Client: A tyrosine on one of the target's helices stands out at this site, alongside a stretch of hydrophobic strand residues. The target is the peptidase C39 domain of the leukotoxin translocation ATP-binding protein LktB from Mannheimia haemolytica.

Its sequence is: MEANHQRNDLGLVALTMLAQYHNISLNPEEIKHKFDLDGKGLSLTSWLLAAKSLALKAKHIKKEISRLHLVNLPALVWQDNGKHFLLVKVDTDNNRYLTYNLEQDAPQILSQDEFEACYQGQLILV

The starting 75-residue minibinder is: SKEIKEQIKKVKEFIEEKAPFEEIVKAYNELIELLEKSKDEKDKKKAEVGKLMIEAIDKEHIFFLEEIIKFLESN

Predicted structure:
Amino acid sequence: MEANHQRNDLGLVALTMLAQYHNISLNPEEIKHKFDLDGKGLSLTSWLLAAKSLALKAKHIKKEISRLHLVNLPALVWQDNGKHFLLVKVDTDNNRYLTYNLEQDAPQILSQDEFEACYQGQLILV
Amino acid sequence: SKEIKEQIKKVKEFIEEKAPFEEIVKAYNELIELLEKSKDEKDKKKAEVGKLMIEAIDKEHIFFLEEIIKFLESN
């Protein structure tokens, strides 16, 4: 109905991309209808339920930056303010992070300092 | 550059036609080489992203490759 509300919910955008990464198509309108019950975007709990409904094995974890090289990627970096992004690759040789900016719909390389400035310690593994 | 634009078109055509993954990667890497040799610093930065991104992609995850191509094509 409203063309821009999917783009304003970065959780829904991320779910769509991660589902496609795992060869699962979804209808964002159906997901929003079923799981965004208050219209304020997917909560963490609703995101995980939506992923489960798509047969995606998703797990919310807390992980220190120093251990991100051990994590299966791509993963969703969960942000309490809703400004989520994807972590695609940890470039340990150069202390850089390949991310996907969900607002700009583009990949970014973040330096160590840039990543530390925004990372809040939460991931969803898929 | 005209060479870069032609190579982008070639990669996009291979993806659309569902060419073998190895041929898509070869064409993509040729694009990255053109971007690396460019005198335009924006092209060189795009090449850095492209090099890291191809390491994260396999034949089952071509969707991310399309998103990278959109990025490499953009301003």
């Amino acid at each position: 109905m409203e063309a821009n509300h999917q783009r304003n919910d970065l959780g829904l955008v991320a779910l769509t991309m991660l589902a496609q990464y795992h060869n699962i198509s979804l209808n964002p309108e159906e997901i929003k209808h079923k799981f965004d019950l208050d219209g304020k975007g997917l909560s963490l709990t609703s995101w995980l339920l939506a992923a489960k409904s798509l047969a995606l094995k998703a797990k919310h974890i807390k992980k220190e930056i120093s251990r991100l090289h051990l994590v299966n990627l791509p993963a969703l970096v969960w942000q309490d303010n809703g400004k989520h992004f994807l972590l695609v690759k940890v470039d340990t040789d150069n202390n850089r992070y390949l991310t996907y900016n969900l607002e700009q719909d583009a990949p970014q390389i973040l330096s160590q300092d840039e990543f530390e400035a925004c990372y809040q310690g939460q991931l969803i593994l898929v | 550059s005209k060479e870069i634009k032609e190579q982008i078109k070639k990669v996009k055509e291979f993806i659309e036609e569902k060419a073998p993954f190895e041929e898509i990667v070869k064409a993509y890497n040729e694009l990255i080489e053109l971007l690396e040799k460019s005198k335009d610093e924006k092209d060189k930065k795009k090449a850095e992203v492209g090099k890291l991104m191809i390491e994260a992609i396999d034949k089952e995850h071509i969707f991310f490759l399309e998103e990278i191509i959109k990025f490499l094509e953009s301003n």

How do they fit together?

Consultant: Every structure and binding effect here is a computed prediction, not an experimental measurement. That tyrosine, target Y21, meets binder H61 and F64. The binder's helix 3 lays V49, L52 and M53 across the target's strands, while its E48 and E55 form salt bridges with target R96 and K89. Helix 4 supplies the aromatic F63, F64 and F71.

Client: What happens with L52W and H61W in the binder?

Consultant: Predicted affinity decreases sharply. L52 lies against target K89, D91 and I109, and the loop residue H61 against target Y21, but the variant cannot be placed reliably. Tryptophan may be too bulky at either position, or both.

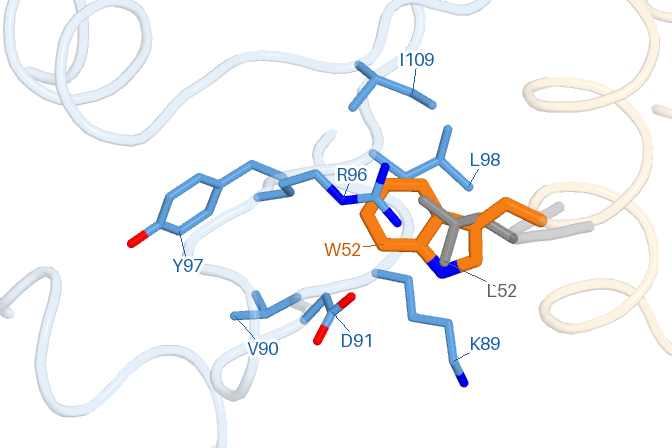
L52W near target K89, D91 and I109, with the old side chain gray, the new one orange and target residues blue. These views use one predicted model apiece and draw its polar contacts as dashes; a bond that most other predictions lack is treated as absent in the text.

Client: And I62T, F63Y and F71Y, all in helix 4?

Consultant: Together they are predicted to strengthen binding. Y63 keeps target M17 and Q20, reaches Y21 and hydrogen-bonds to Q20. Y71 still rests on target P107, and position 62 has no lasting contact before or after. No single mutation can take the credit, and all three enter the parent sequence, the design on which variants are built.

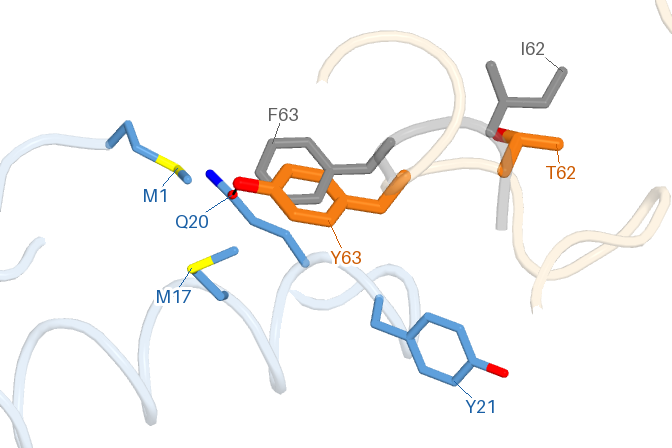
F63Y and I62T, with target M17, Q20 and Y21.

Client: What about A56M with Y63T?

Consultant: This pair is expected to hurt badly, and leaves no dependable binding geometry. A56 in helix 3 only grazes target Y21 and V88, so methionine may not fit, while threonine removes the ring lying against target M17, Q20 and Y21. Either could be responsible.

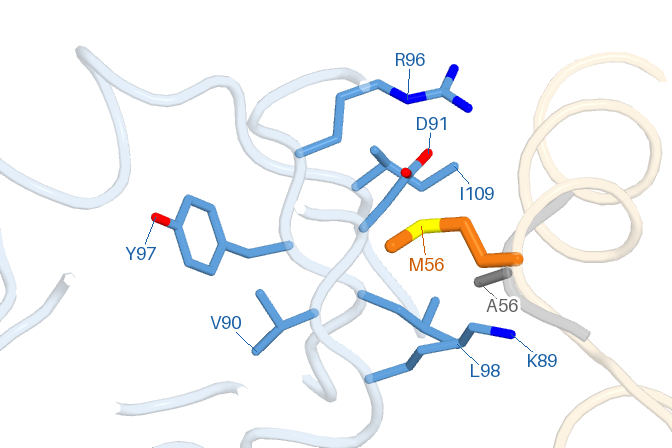
A56M, with the old binder overlaid on the new pose, near target K89, D91 and L98.

Client: How do E48Q and A56K fare?

Consultant: They are predicted to weaken binding greatly, and the binder's placement becomes uncertain. Glutamine cannot keep the salt bridge to target R96, and lysine puts a long, charged chain where alanine sat near target Y21 and V88. Both are plausible costs.

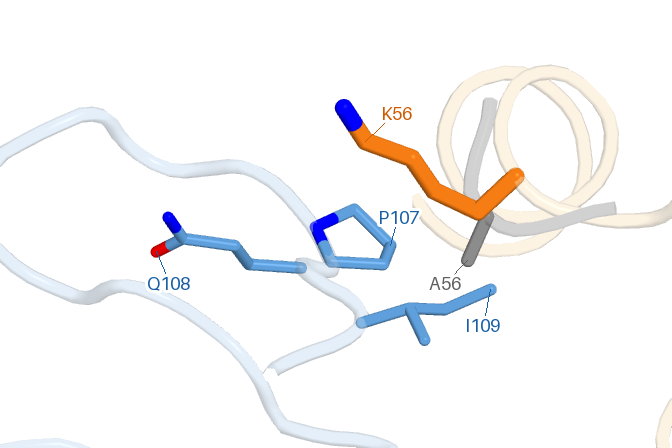
A56K, with the old binder overlaid on the new pose, near target P107, Q108 and I109.

Client: And V49I alone?

Consultant: Predicted affinity is essentially unchanged. Isoleucine touches target P107 and I109 just as valine does, so its extra carbon finds no new partner. The parent sequence keeps valine.

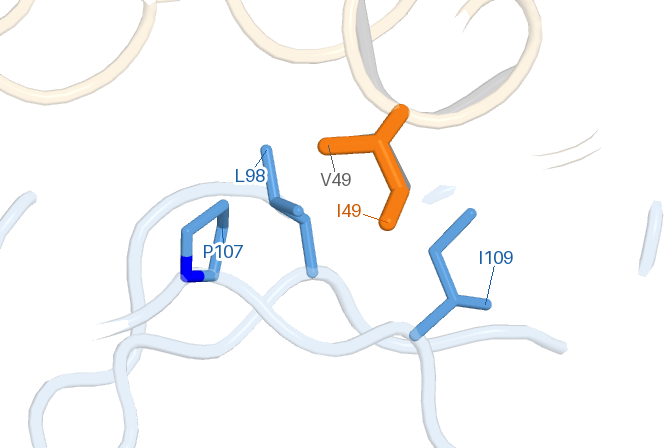
V49I beside target L98, P107 and I109.

Client: What of L52W, M53Y and H61Y together?

Consultant: Predicted affinity decreases steeply. In the parent sequence, L52 and M53 cover the strand surface around target L98, and H61 meets target Y21. The variant has no trustworthy pose. Both variants containing W52 fare poorly, which suggests crowding there, though neither isolates it.

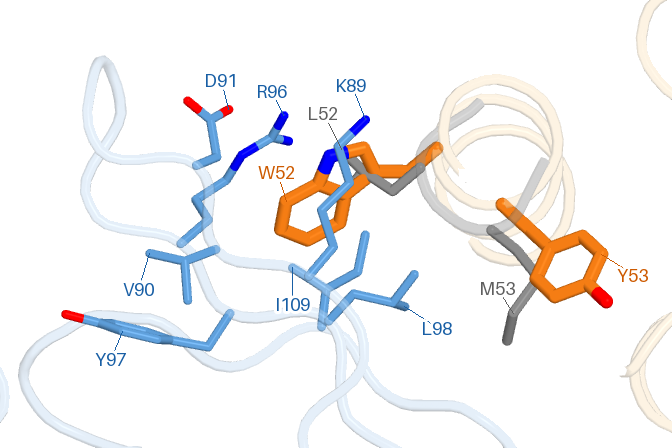
L52W and M53Y, with target D91, L98 and I109.

Client: Suppose V49I comes with M53I?

Consultant: That is predicted to boost binding, and both mutations join the parent sequence. I49 keeps target P107 and I109, while I53 stays on L98 but leaves P107. Binder E67 and Y71 now reach target M17 and A106, respectively. Since V49I alone was neutral, the gain points to M53I or the pairing. A shorter, branched side chain may let the helices settle better.

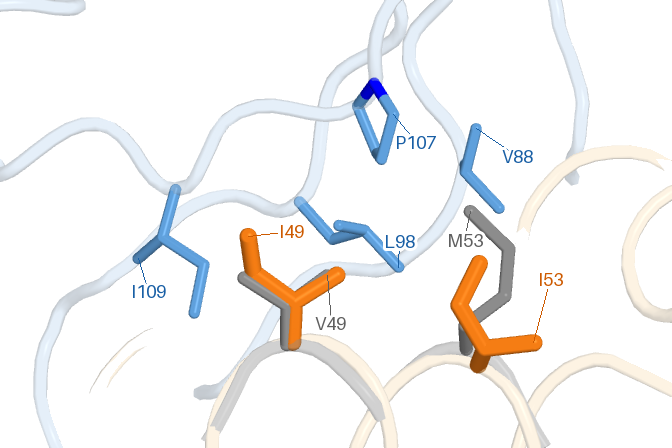
V49I and M53I, with target V88, L98, P107 and I109.

Client: What does the reversal Y63F do?

Consultant: Predicted affinity increases, so F63 is carried forward. The ring still contacts target M17, Q20 and Y21, although the hydrogen bond to Q20 goes, as does binder E67's contact with M17. Perhaps that bond does not repay the cost of pulling water off the hydroxyl. The earlier gain may therefore owe more to I62T or F71Y.

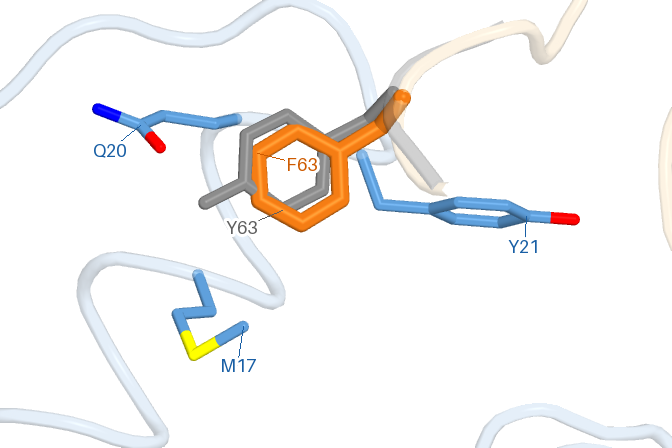
Y63F beside target M17, Q20 and Y21.

Client: How about K39D, F63Y and K70R?

Consultant: The combination is predicted to diminish binding. Loop position 39 stays off the interface, and Y63 regains its bond to target Q20. Unlike K70, R70 engages the target, hydrogen-bonding to Y100 and the D105 backbone and forming a salt bridge with D105. However, binder F64 loses target L86 and Y100, and binder E60 loses its backbone hydrogen bond to N23. The new polar contacts apparently do not compensate.

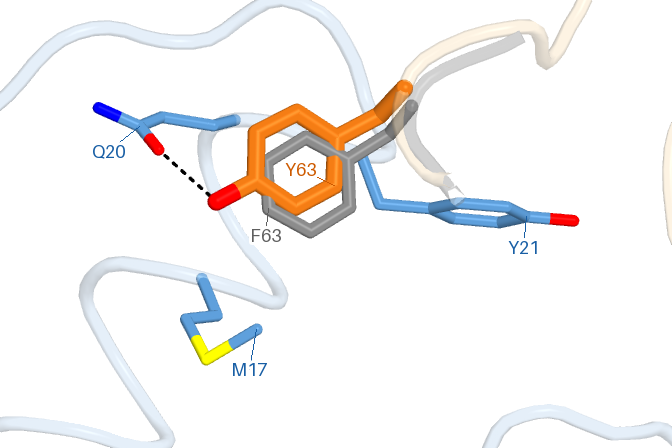
F63Y with target M17, Q20 and Y21.

Client: And I53Y by itself?

Consultant: It is expected to hurt severely. Tyrosine extends beyond target L98 to V88 and P107, and hydrogen-bonds to the backbone of T99 and Q108. But its helix 3 neighbours pay: E48 loses target R96, I49 loses I109, and L52 loses D91. The large ring probably shifts the helix.

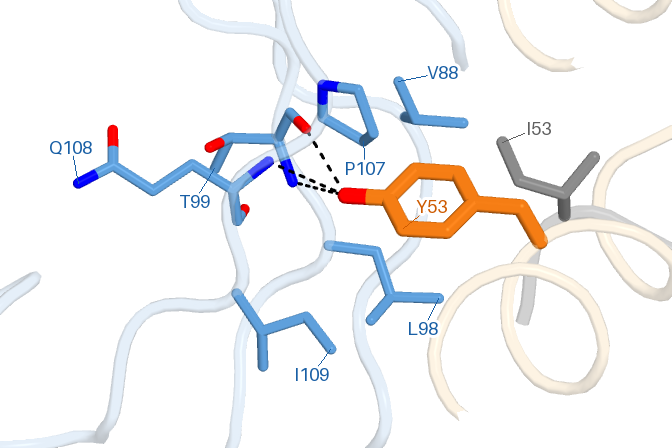
I53Y among target V88, L98, T99, P107 and Q108.

Client: What comes of E48Q, A56L and I68M?

Consultant: Predicted binding stays about level, so the parent sequence stands. Q48 holds target R96 by a hydrogen bond instead of a salt bridge, L56 leans on K89, and position 68 still only brushes P107. Meanwhile, binder I53, E60 and H61 lose target L98, N23 and Y21, respectively. Gains and losses may cancel. Evidently Q48 and a larger residue at 56 can be tolerated, which casts suspicion on the lysine in the earlier E48Q and A56K variant.

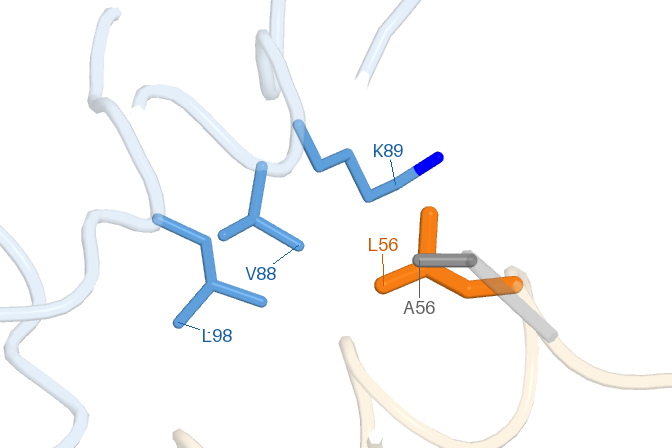
A56L near target V88, K89 and L98.

Client: What about F63Y and K70R without K39D?

Consultant: Predicted affinity again decreases. Y63 bonds to target Q20 and R70 to Y100 and D105, while binder F64 again loses L86 and Y100. So the decline does not require K39D. Since tyrosine at 63 is already disfavored, the effect of K70R itself remains unclear.

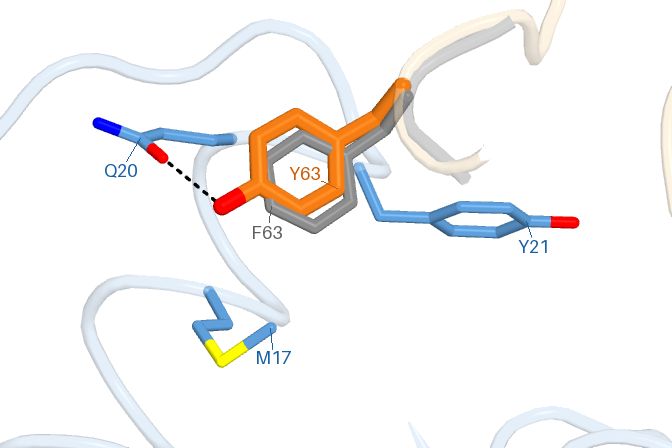
F63Y alongside target M17, Q20 and Y21.

Client: And I49V, E67P and I68L?

Consultant: They make little difference to predicted affinity and are not kept. V49 retains target P107 and I109, while L68 has no persistent contact. P67 gives up a hydrogen bond to target Y100 but removes a negative charge near D105. That relief might offset proline's usual cost in a helix and binder F64's lost contacts with target P74 and L86.

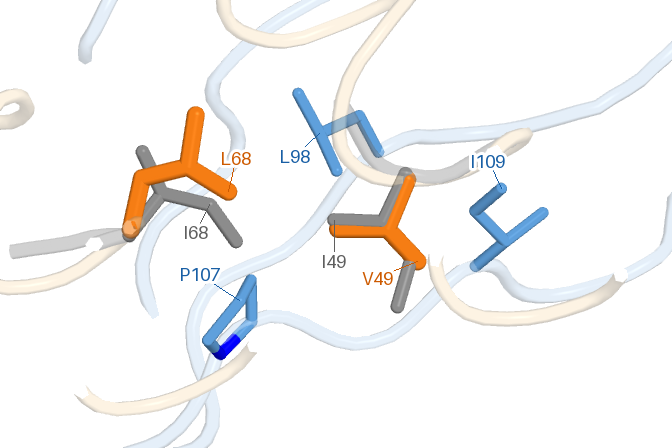
I49V and I68L, with target L98, P107 and I109.

Client: What do E6K and F21Y, in the binder's helices 1 and 2, do?

Consultant: They are predicted to weaken binding substantially. Neither position holds a target contact before or after, so local contacts do not explain it. The effect may be indirect: binder F64 trades target Y21 and P74 for M17, and binder E60 loses N23.

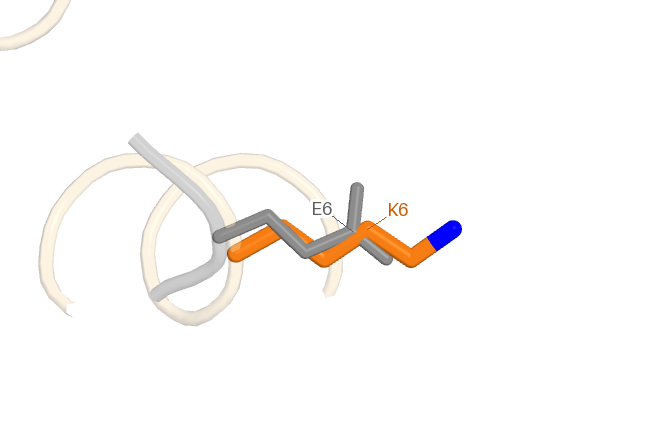
E6K, with no target residue close enough to be drawn.

Client: How about I49V, L52M and E55D?

Consultant: A large decrease in affinity is predicted. V49 keeps the same partners. M52 retains target L98 and I109, but exchanges D91 for a backbone hydrogen bond to K89. The shorter D55 keeps the salt bridge with target K89 without lying against it, and binder F63 loses target M17 and Y21. These conservative changes may together reposition the binder, but none is isolated.

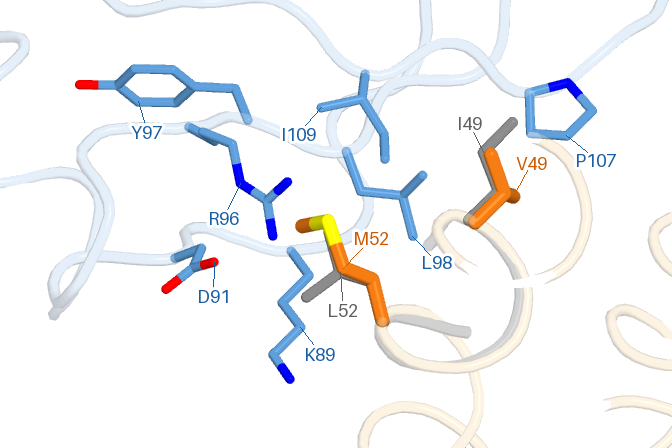
L52M and I49V, with target K89, D91, L98, P107 and I109.

Client: Which design is best overall?

Consultant: The one carrying V49I, M53I, I62T and F71Y. It is predicted to bind far better than the start, with a confidently modelled interface.

Its sequence is: SKEIKEQIKKVKEFIEEKAPFEEIVKAYNELIELLEKSKDEKDKKKAEIGKLIIEAIDKEHTFFLEEIIKYLESN

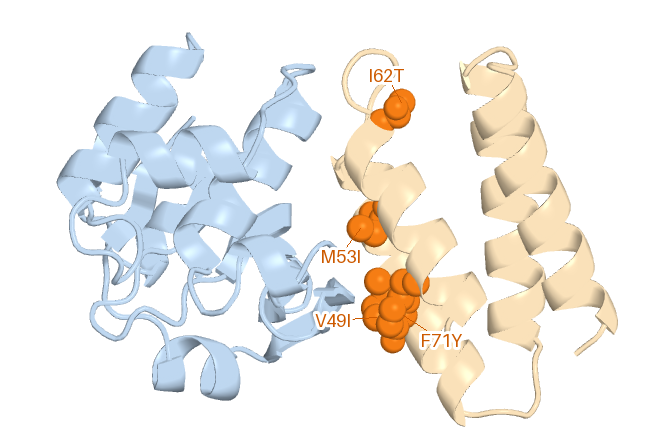
The whole final complex, with the target pale blue, the binder pale orange and side chains that differ from the start as orange spheres.

Client: So what does this target want from a binder?

Consultant: The predictions favor medium-sized aliphatic side chains on helix 3: isoleucine or valine at 49, leucine at 52 and isoleucine at 53, covering target L98, P107 and I109. Glutamates at 48 and 55 flank them, pairing with target R96 and K89, though the charge at 48 appears negotiable.

On helix 4, they favor phenylalanine over tyrosine at 63, against target M17, Q20 and Y21. Binder F64, never mutated, spans target Y21, P74, L86, V88 and Y100, while binder Y71 covers A106 and P107. In the loop, binder E60 and H61 meet target N23 and Y21.

They argue against tyrosine at 53 and, less certainly, tryptophan at 52, lysine at 56 and removal of the ring at 63. Above all, they favor preserving the hydrophobic fit over adding hydrogen bonds or salt bridges at its expense.